Mutating a minibinder against a VWA-like domain

The target was a VWA-like domain-containing protein from a Gammaproteobacteria bacterium.

Target sequence: MIVAVDTSGSISETEIEQFISEIDAIKSLLRARITLLACDAGLAPDCPWVFESWDEFRLPGNIIGGGGTRFTPVFDWADMQDSAPDLLVYFTDADGPFPQQMPQYPVLWLVKGKTAVPWGQRVQLN

Starting binder: QELSPNMTPEERKAFFAKYVSEEDYLDALEEARRAARRRNGRSYSPRAIHILAKIREIRRQRRQ

Structure prediction before any mutation:
Amino acid sequence: MIVAVDTSGSISETEIEQFISEIDAIKSLLRARITLLACDAGLAPDCPWVFESWDEFRLPGNIIGGGGTRFTPVFDWADMQDSAPDLLVYFTDADGPFPQQMPQYPVLWLVKGKTAVPWGQRVQLN
Amino acid sequence: QELSPNMTPEERKAFFAKYVSEEDYLDALEEARRAARRRNGRSYSPRAIHILAKIREIRRQRRQ
């Protein structure tokens, strides 16, 4: 399972940490190995971070964000991997340009605010 | 806002309109409560339960 977080600065570090804590709480119930990506206008340089279902899922301390909002770099990264993820979960306020093409794997947008997404499954978090 | 037995029907409908189905939410909540008892009562937030329920729904849909 890929988990992507929007680090554009429109989402506070506290909000990202709360999201990470919520995923950590349910990770063992999902039996999920998590690949974490962080993205503002591009992927964070040290992506990816991999957590086994028995590891503590936590936000790495070396992420520098605030460089704008693009979602495409996450999907380009995912498309370059040897196998597709079973699910990609994206935490964002959905305020940026989206890829035009929906991927062949399921995408769940966990959205701060009321902004719509052009494709994928959507859950409003607030 | 937390699920409450004292909710009116309108409040209950509005609560579940933000989430998957009531059945899926309640199933995920029961699983989380069972897991919390194993972990000495650590509770789960309503957002975490909603996310769990939605992921379980997506996984079910892929098997079809």

Every structure and binding change described here was predicted by computer, and none was measured.

1. The first candidate was E31M/R59Y. Binder E31, in helix 2, rested against target L29. R59, in helix 3, touched target L30, hydrogen-bonded to its backbone and formed a salt bridge with D86. Predicted affinity increased over the starting binder, and this became the working design. M31 stayed against L29, while Y59 hydrogen-bonded to D86 and lay against D86 and L87. A tyrosine may suit this spot by offering both a polar tip and a hydrophobic ring, though the two mutations were not separated.

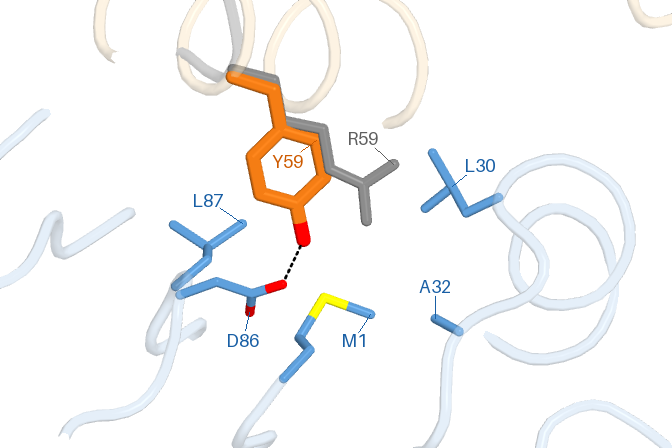
R59Y near target L30, D86 and L87, with the old side chain in gray, the new one in orange and target residues in blue. Only one of the repeated predictions is pictured each time, with dashes for its possible hydrogen bonds; the text goes by what most predictions agree on, which may be fewer bonds.

2. Next came F16M/I51L/K54R. Binder F16, in helix 1, only grazed target Q124. In helix 3, I51 sat against target I26, L110 and L125, and K54 lay along L108, Q121 and V123, hydrogen-bonding to Q121. This candidate was predicted to stick less well than the working design. M16 made no lasting contact, L51 retained only L110, and R54 kept the hydrogen bond but nestled less against Q121. Isoleucine's branching may have fitted the hydrophobic patch better than leucine's.

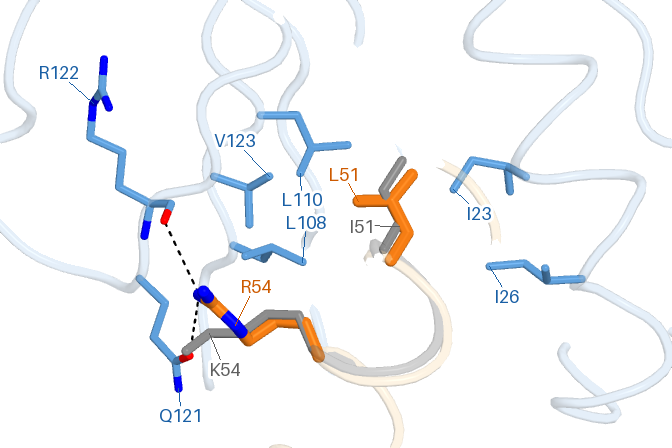
K54R and I51L, with target I26, L108, L110, Q121 and V123.

3. In E2L/A48L/I51F, the binder's loop residue E2 had touched target K114, A48 in helix 3 had touched E22 and I26, and I51 had occupied its hydrophobic patch. The short version was a prediction of worse binding. L2 lost contact, although L48 added target A25 and F51 added V123. Binder Y19 and R42 lost contacts too, so the extra bulk may have disturbed the fit elsewhere.

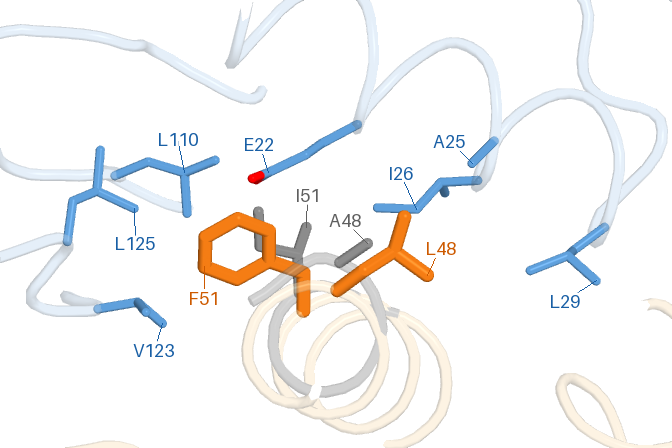
I51F and A48L, with target E22, A25, I26, L110, V123 and L125.

4. K54F/Y59R replaced the binder lysine bonded to target Q121 and the tyrosine bonded to target D86. The model indicated impaired binding. F54 touched L108 and Q121 but lost V123 and the hydrogen bond. R59 recovered its original salt bridge and backbone bond while giving up L87. Either change could have been responsible.

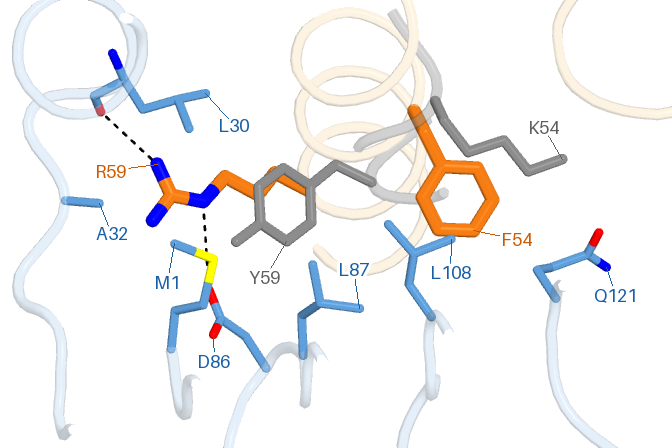
K54F and Y59R, with target L30, D86, L87, L108 and Q121.

5. A35W/Y59V changed binder A35, which brushed target L29 from helix 2, and Y59, which engaged D86 and L87. With this pair, affinity was expected to fall. W35 leaned on target S28 and L29 and hydrogen-bonded to S28, but V59 made no consistent contact. Valine was probably too short to reach what tyrosine had reached, and the first candidate remained the working design.

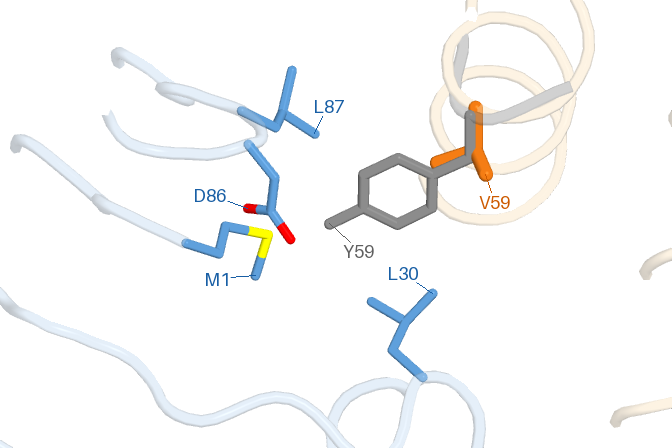
Y59V, with target L30, D86 and L87.

6. A17L/H50F altered binder positions in helices 1 and 3, neither of which had regular contact with the target. Computed affinity rose relative to the working design, and both mutations were carried forward. L17 still stayed clear of the target, whereas F50 settled against target V123 and L125. Covering those hydrophobic side chains with an aromatic ring was a plausible source of the gain, though an indirect effect of L17 could not be excluded.

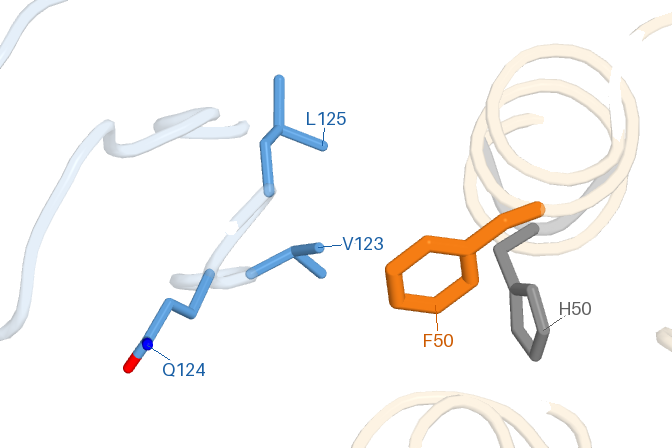
H50F, with target V123, Q124 and L125.

7. D24A/M31E/R62M changed binder D24, which lay off the interface in helix 2, restored glutamate where M31 touched target L29, and replaced R62, which touched target P106 and bonded to the D86 backbone from helix 3. This binder was predicted to stick better and became the working design. A24 stayed off the interface, E31 kept L29, and M62 kept only P106. Binder R56 gained a hydrogen bond to the target's L29 backbone, and Q61 gained one to Q121. Those bonds may have helped, but no single mutation could be credited.

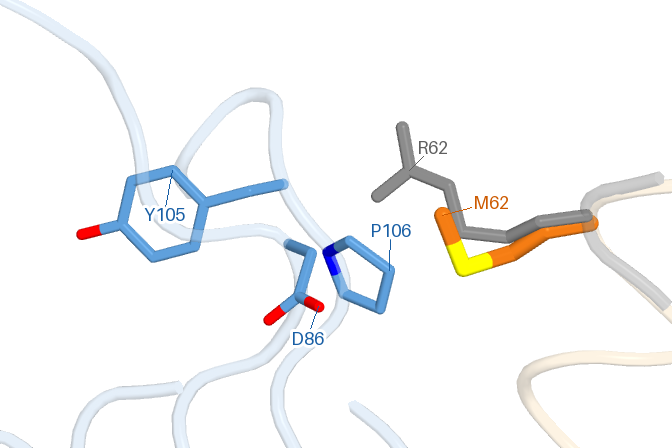
R62M, with target D86, Y105 and P106.

8. I51R/R56K put a charge where binder I51 met target I26, L110 and L125, and replaced R56, which bonded to the L29 backbone from helix 3. In brief, predicted binding was much worse. The binder shifted on the target. R51 formed a salt bridge with E22 and a bond to the L125 backbone but left I26 and L110, while K56 merely touched L29. The hydrophobic patch probably accommodated a charged side chain poorly, even with polar partners nearby.

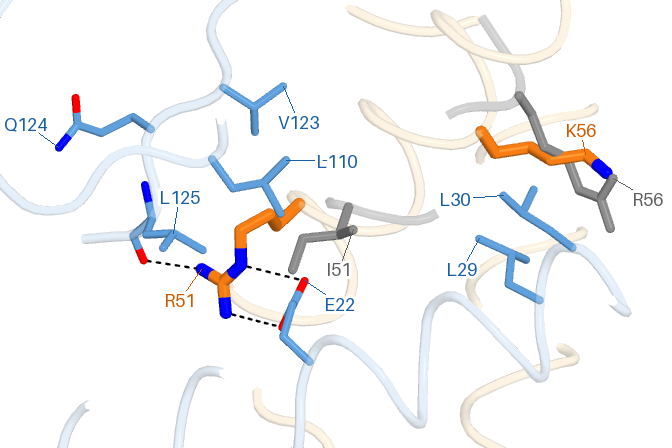
I51R and R56K, with target E22, L29, L110, V123 and L125.

9. In E31F/Y44L, binder E31 had rested on target L29, and Y44, in the loop before helix 3, had covered A25, I26 and L29. The prediction was for impaired binding. F31 added L30, but L44 lost I26. Binder R38 also came near target R31, bringing like charges together. Reduced coverage of the target helix, or that repulsion, may have outweighed the added ring.

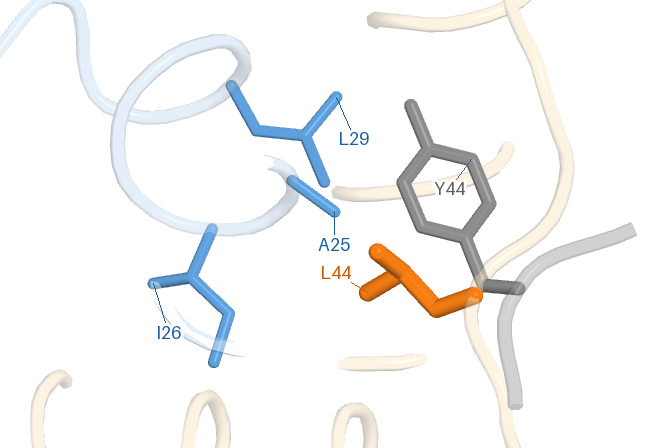
Y44L, with target A25, I26 and L29.

10. R39V/K54F changed binder R39, which skimmed target A25 from helix 2, and K54, which met L108, Q121 and V123. Carrying these, the binder was expected to lose a great deal of affinity. V39 made no stable contact, F54 lost Q121, and binder L3, F15 and Y19 lost contacts near the target's C-terminus. As in candidate 4, phenylalanine could not supply lysine's hydrogen bond, which suggested that this position needed a polar tip.

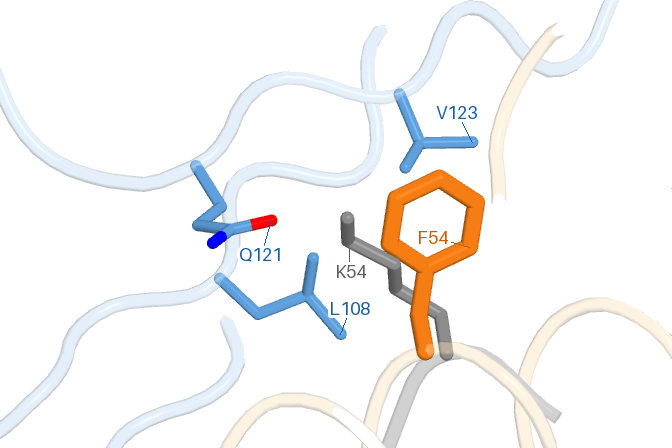
K54F, with target L108, Q121 and V123.

11. L3P/R47Y came next. Binder L3, in the N-terminal loop, touched target L125 and N126 and made a backbone-to-backbone hydrogen bond with N126. R47, in helix 3, touched L125 and formed a salt bridge with E22. Modelled affinity decreased compared with the working design. P3 hardly reached N126, and proline has no backbone NH to donate. Y47 bonded to the L125 backbone but left E22. Losing either anchor could have explained the decline.

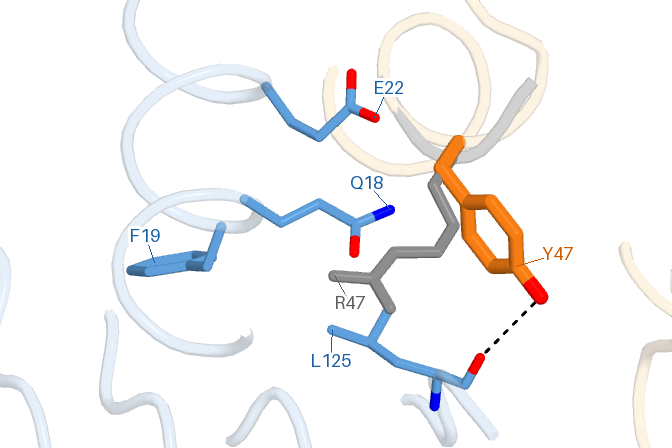
R47Y, with target Q18, F19, E22 and L125.

12. Y44Q/Y59I replaced two binder tyrosines, one over target A25, I26 and L29, the other against D86 and L87. This candidate was predicted to hold on far less well than the working design. Q44 touched only A25, bonding to its backbone, and I59, like valine before it, had no persistent partner. Broad aromatic surfaces seemed hard to replace at these sites.

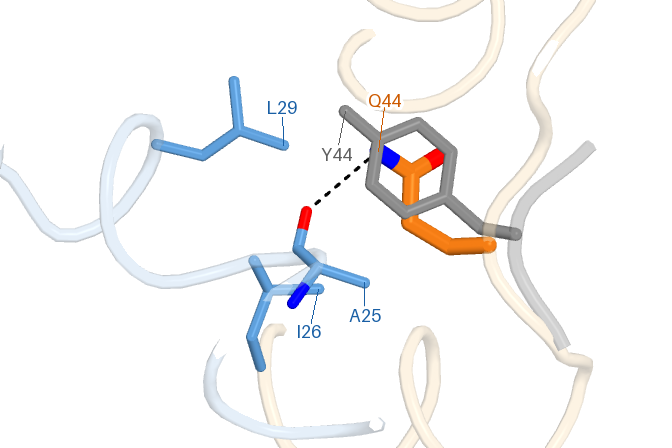
Y44Q, with target A25, I26 and L29.

13. E2Y/M62W enlarged residues near opposite ends of the binder chain, where E2 now touched target N126 and M62 touched P106. The upshot was weaker predicted binding. Y2 spread across target Q124, L125 and N126, and W62 across Q104, Y105 and P106. However, binder L3 lost N126, and F15 and Y19 lost Q124. The new rings may have gained their contacts at the expense of established ones.

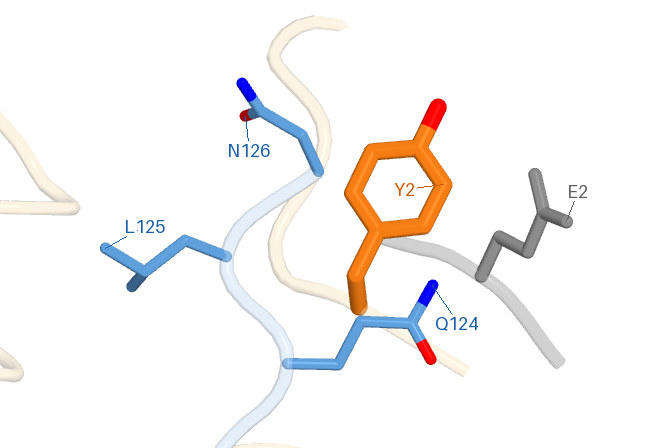
E2Y, with target Q124, L125 and N126 and the old binder overlaid on the new pose.

14. In Y19M/Y44P/R56Y, binder Y19, in helix 1, had touched target V123 and hydrogen-bonded to Q124. Y44 had covered A25, I26 and L29, and R56 had bonded to the L29 backbone. The model pointed to severely impaired binding. M19 only brushed its partners, P44 lost L29, and Y56 touched L30 without the backbone bond. The losses on both the target's helix and its last strand probably added up.

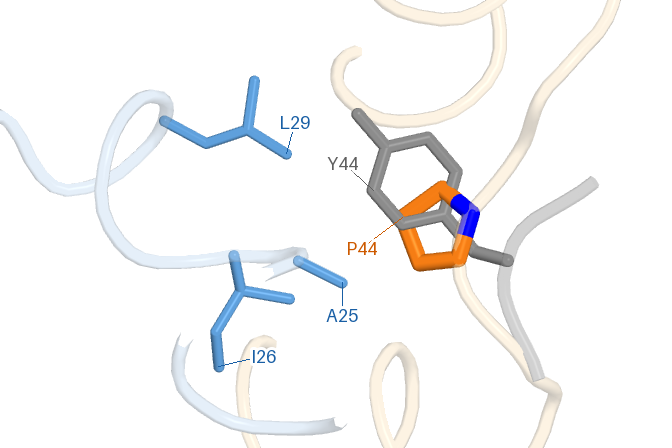
Y44P, with target A25, I26 and L29.

15. F15L/S45A trimmed binder F15, which leaned on target Q124 from helix 1, and S45, a loop residue in glancing contact with E22. With these mutations, affinity was expected to drop. Neither new residue kept in touch with the target, and binder Y44 lost I26. The ring may have been needed to reach Q124, or the serine may have helped position its loop.

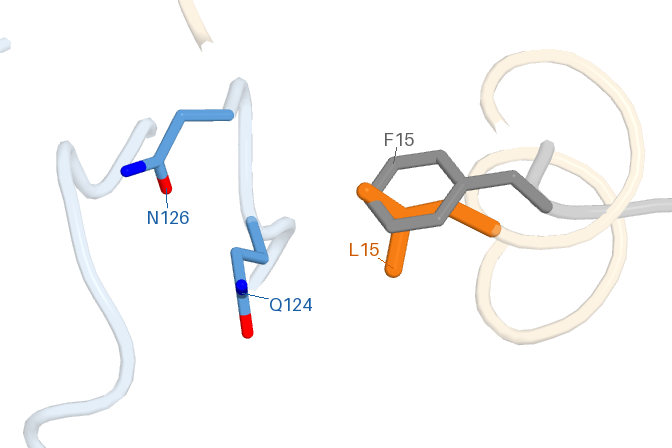
F15L, with target Q124 and N126.

16. Q1R/A48V changed the binder's first residue, which lightly touched target K114 and Q124, and A48, which sat against E22. Predicted affinity was roughly maintained, and the working design was kept. R1 made no regular contact. V48 added target A25, but binder Y44 and L52 lost I26, and R56 lost its backbone bond. The gains and losses may have cancelled.

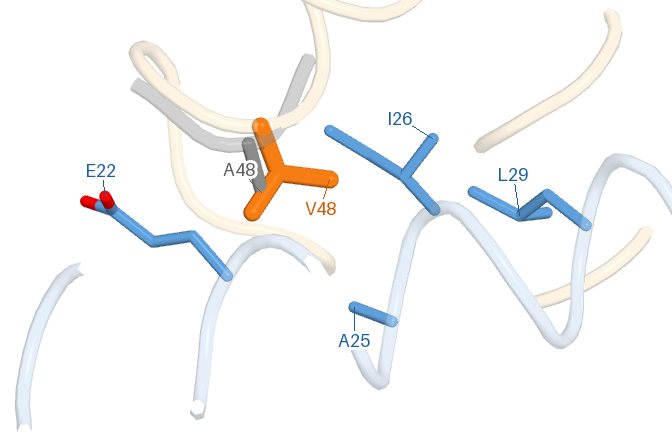
A48V, with target E22, A25, I26 and L29.

17. E31Q/R47K/M62Q changed the binder residues facing target L29, E22 and L125, and P106, respectively. This binder was predicted to stick much less well than the working design. Q31 added a bond to the L29 backbone and Q62 stayed on P106. K47 bonded to the L125 backbone but lost the E22 salt bridge, and binder L3, F15 and Y19 lost contacts as well. Together with candidate 11, this suggested that neither a positive charge nor a large side chain alone could stand in for arginine.

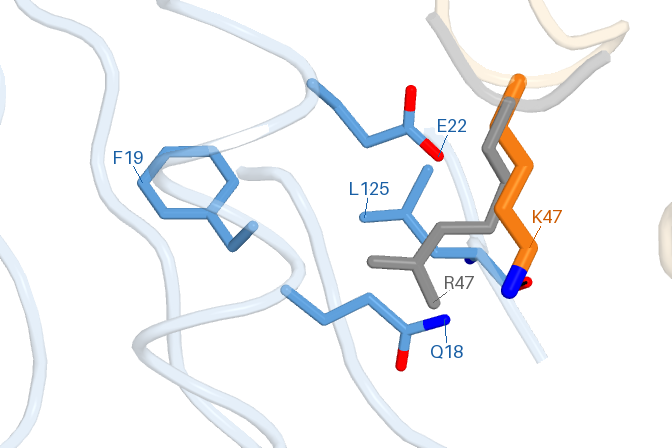
R47K, with target Q18, F19, E22 and L125.

18. In R38F/A48I, binder R38 had grazed target L29 from helix 2, and A48 had rested against E22. Put simply, computed binding was worse. F38 found no lasting partner. I48 added target A25 and I26, but binder Y44 and L52 lost I26, and R56 lost its bond. As with valine, a larger residue at 48 seemed to displace its neighbours' contacts, though R38F may also have contributed.

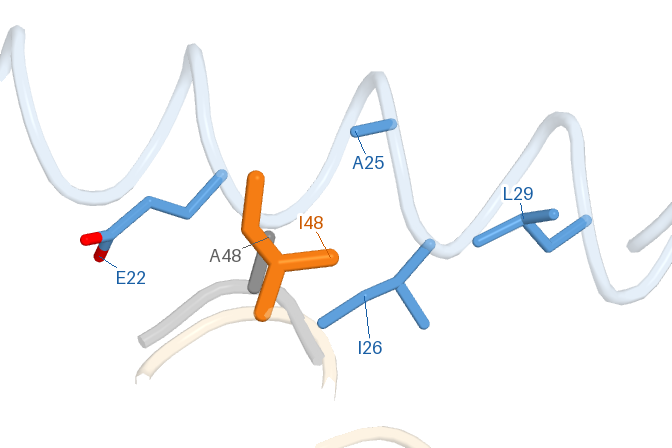
A48I, with target E22, A25, I26 and L29.

The best design overall was candidate 7, predicted to bind far better than the start, with a confidently modelled interface. It carried A17L/D24A/H50F/R59Y/R62M, with position 31 back at glutamate.

Final binder: QELSPNMTPEERKAFFLKYVSEEAYLDALEEARRAARRRNGRSYSPRAIFILAKIREIYRQMRQ

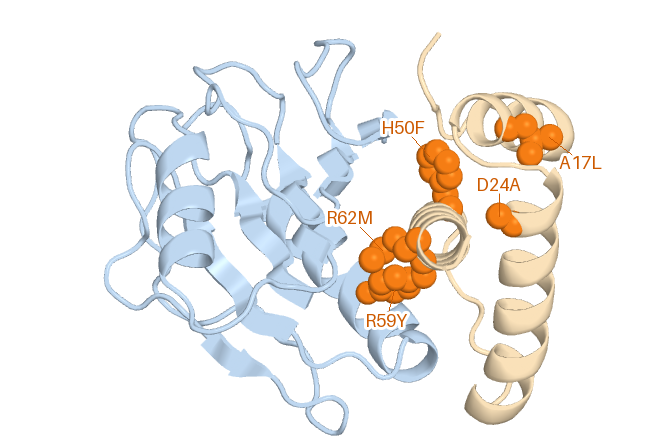
The whole final complex, with the target in pale blue, the binder in pale orange and side chains that differ from the start as orange spheres.

So what did this target want? Most mutations came in groups, so preferences at single positions remain inferences. The predictions favored a hydrophobic face on binder helix 3, with I51, L52, I55 and I58 covering target I26, L30, L87, L108 and L110, F50 over V123 and L125, and M62 against P106. They favored tyrosine at binder 44, across target A25, I26 and L29, and at 59, against D86 and L87.

Around that core, they favored binder side chains with reach and a polar tip: R47 for target E22, K54 and Q61 for Q121, and R56 for the L29 backbone. Binder L3, F15 and Y19 held the target's C-terminal residues, and their contacts often slipped in the poorest candidates.

The predictions argued against a charge or a different hydrophobic shape at binder 51, phenylalanine at 54, and giving up the rings at 44 or 59 or the arginine at 47. Position 48 was best kept small, as alanine or perhaps valine. Above all, they did not favor added bulk that won new contacts while loosening those already there.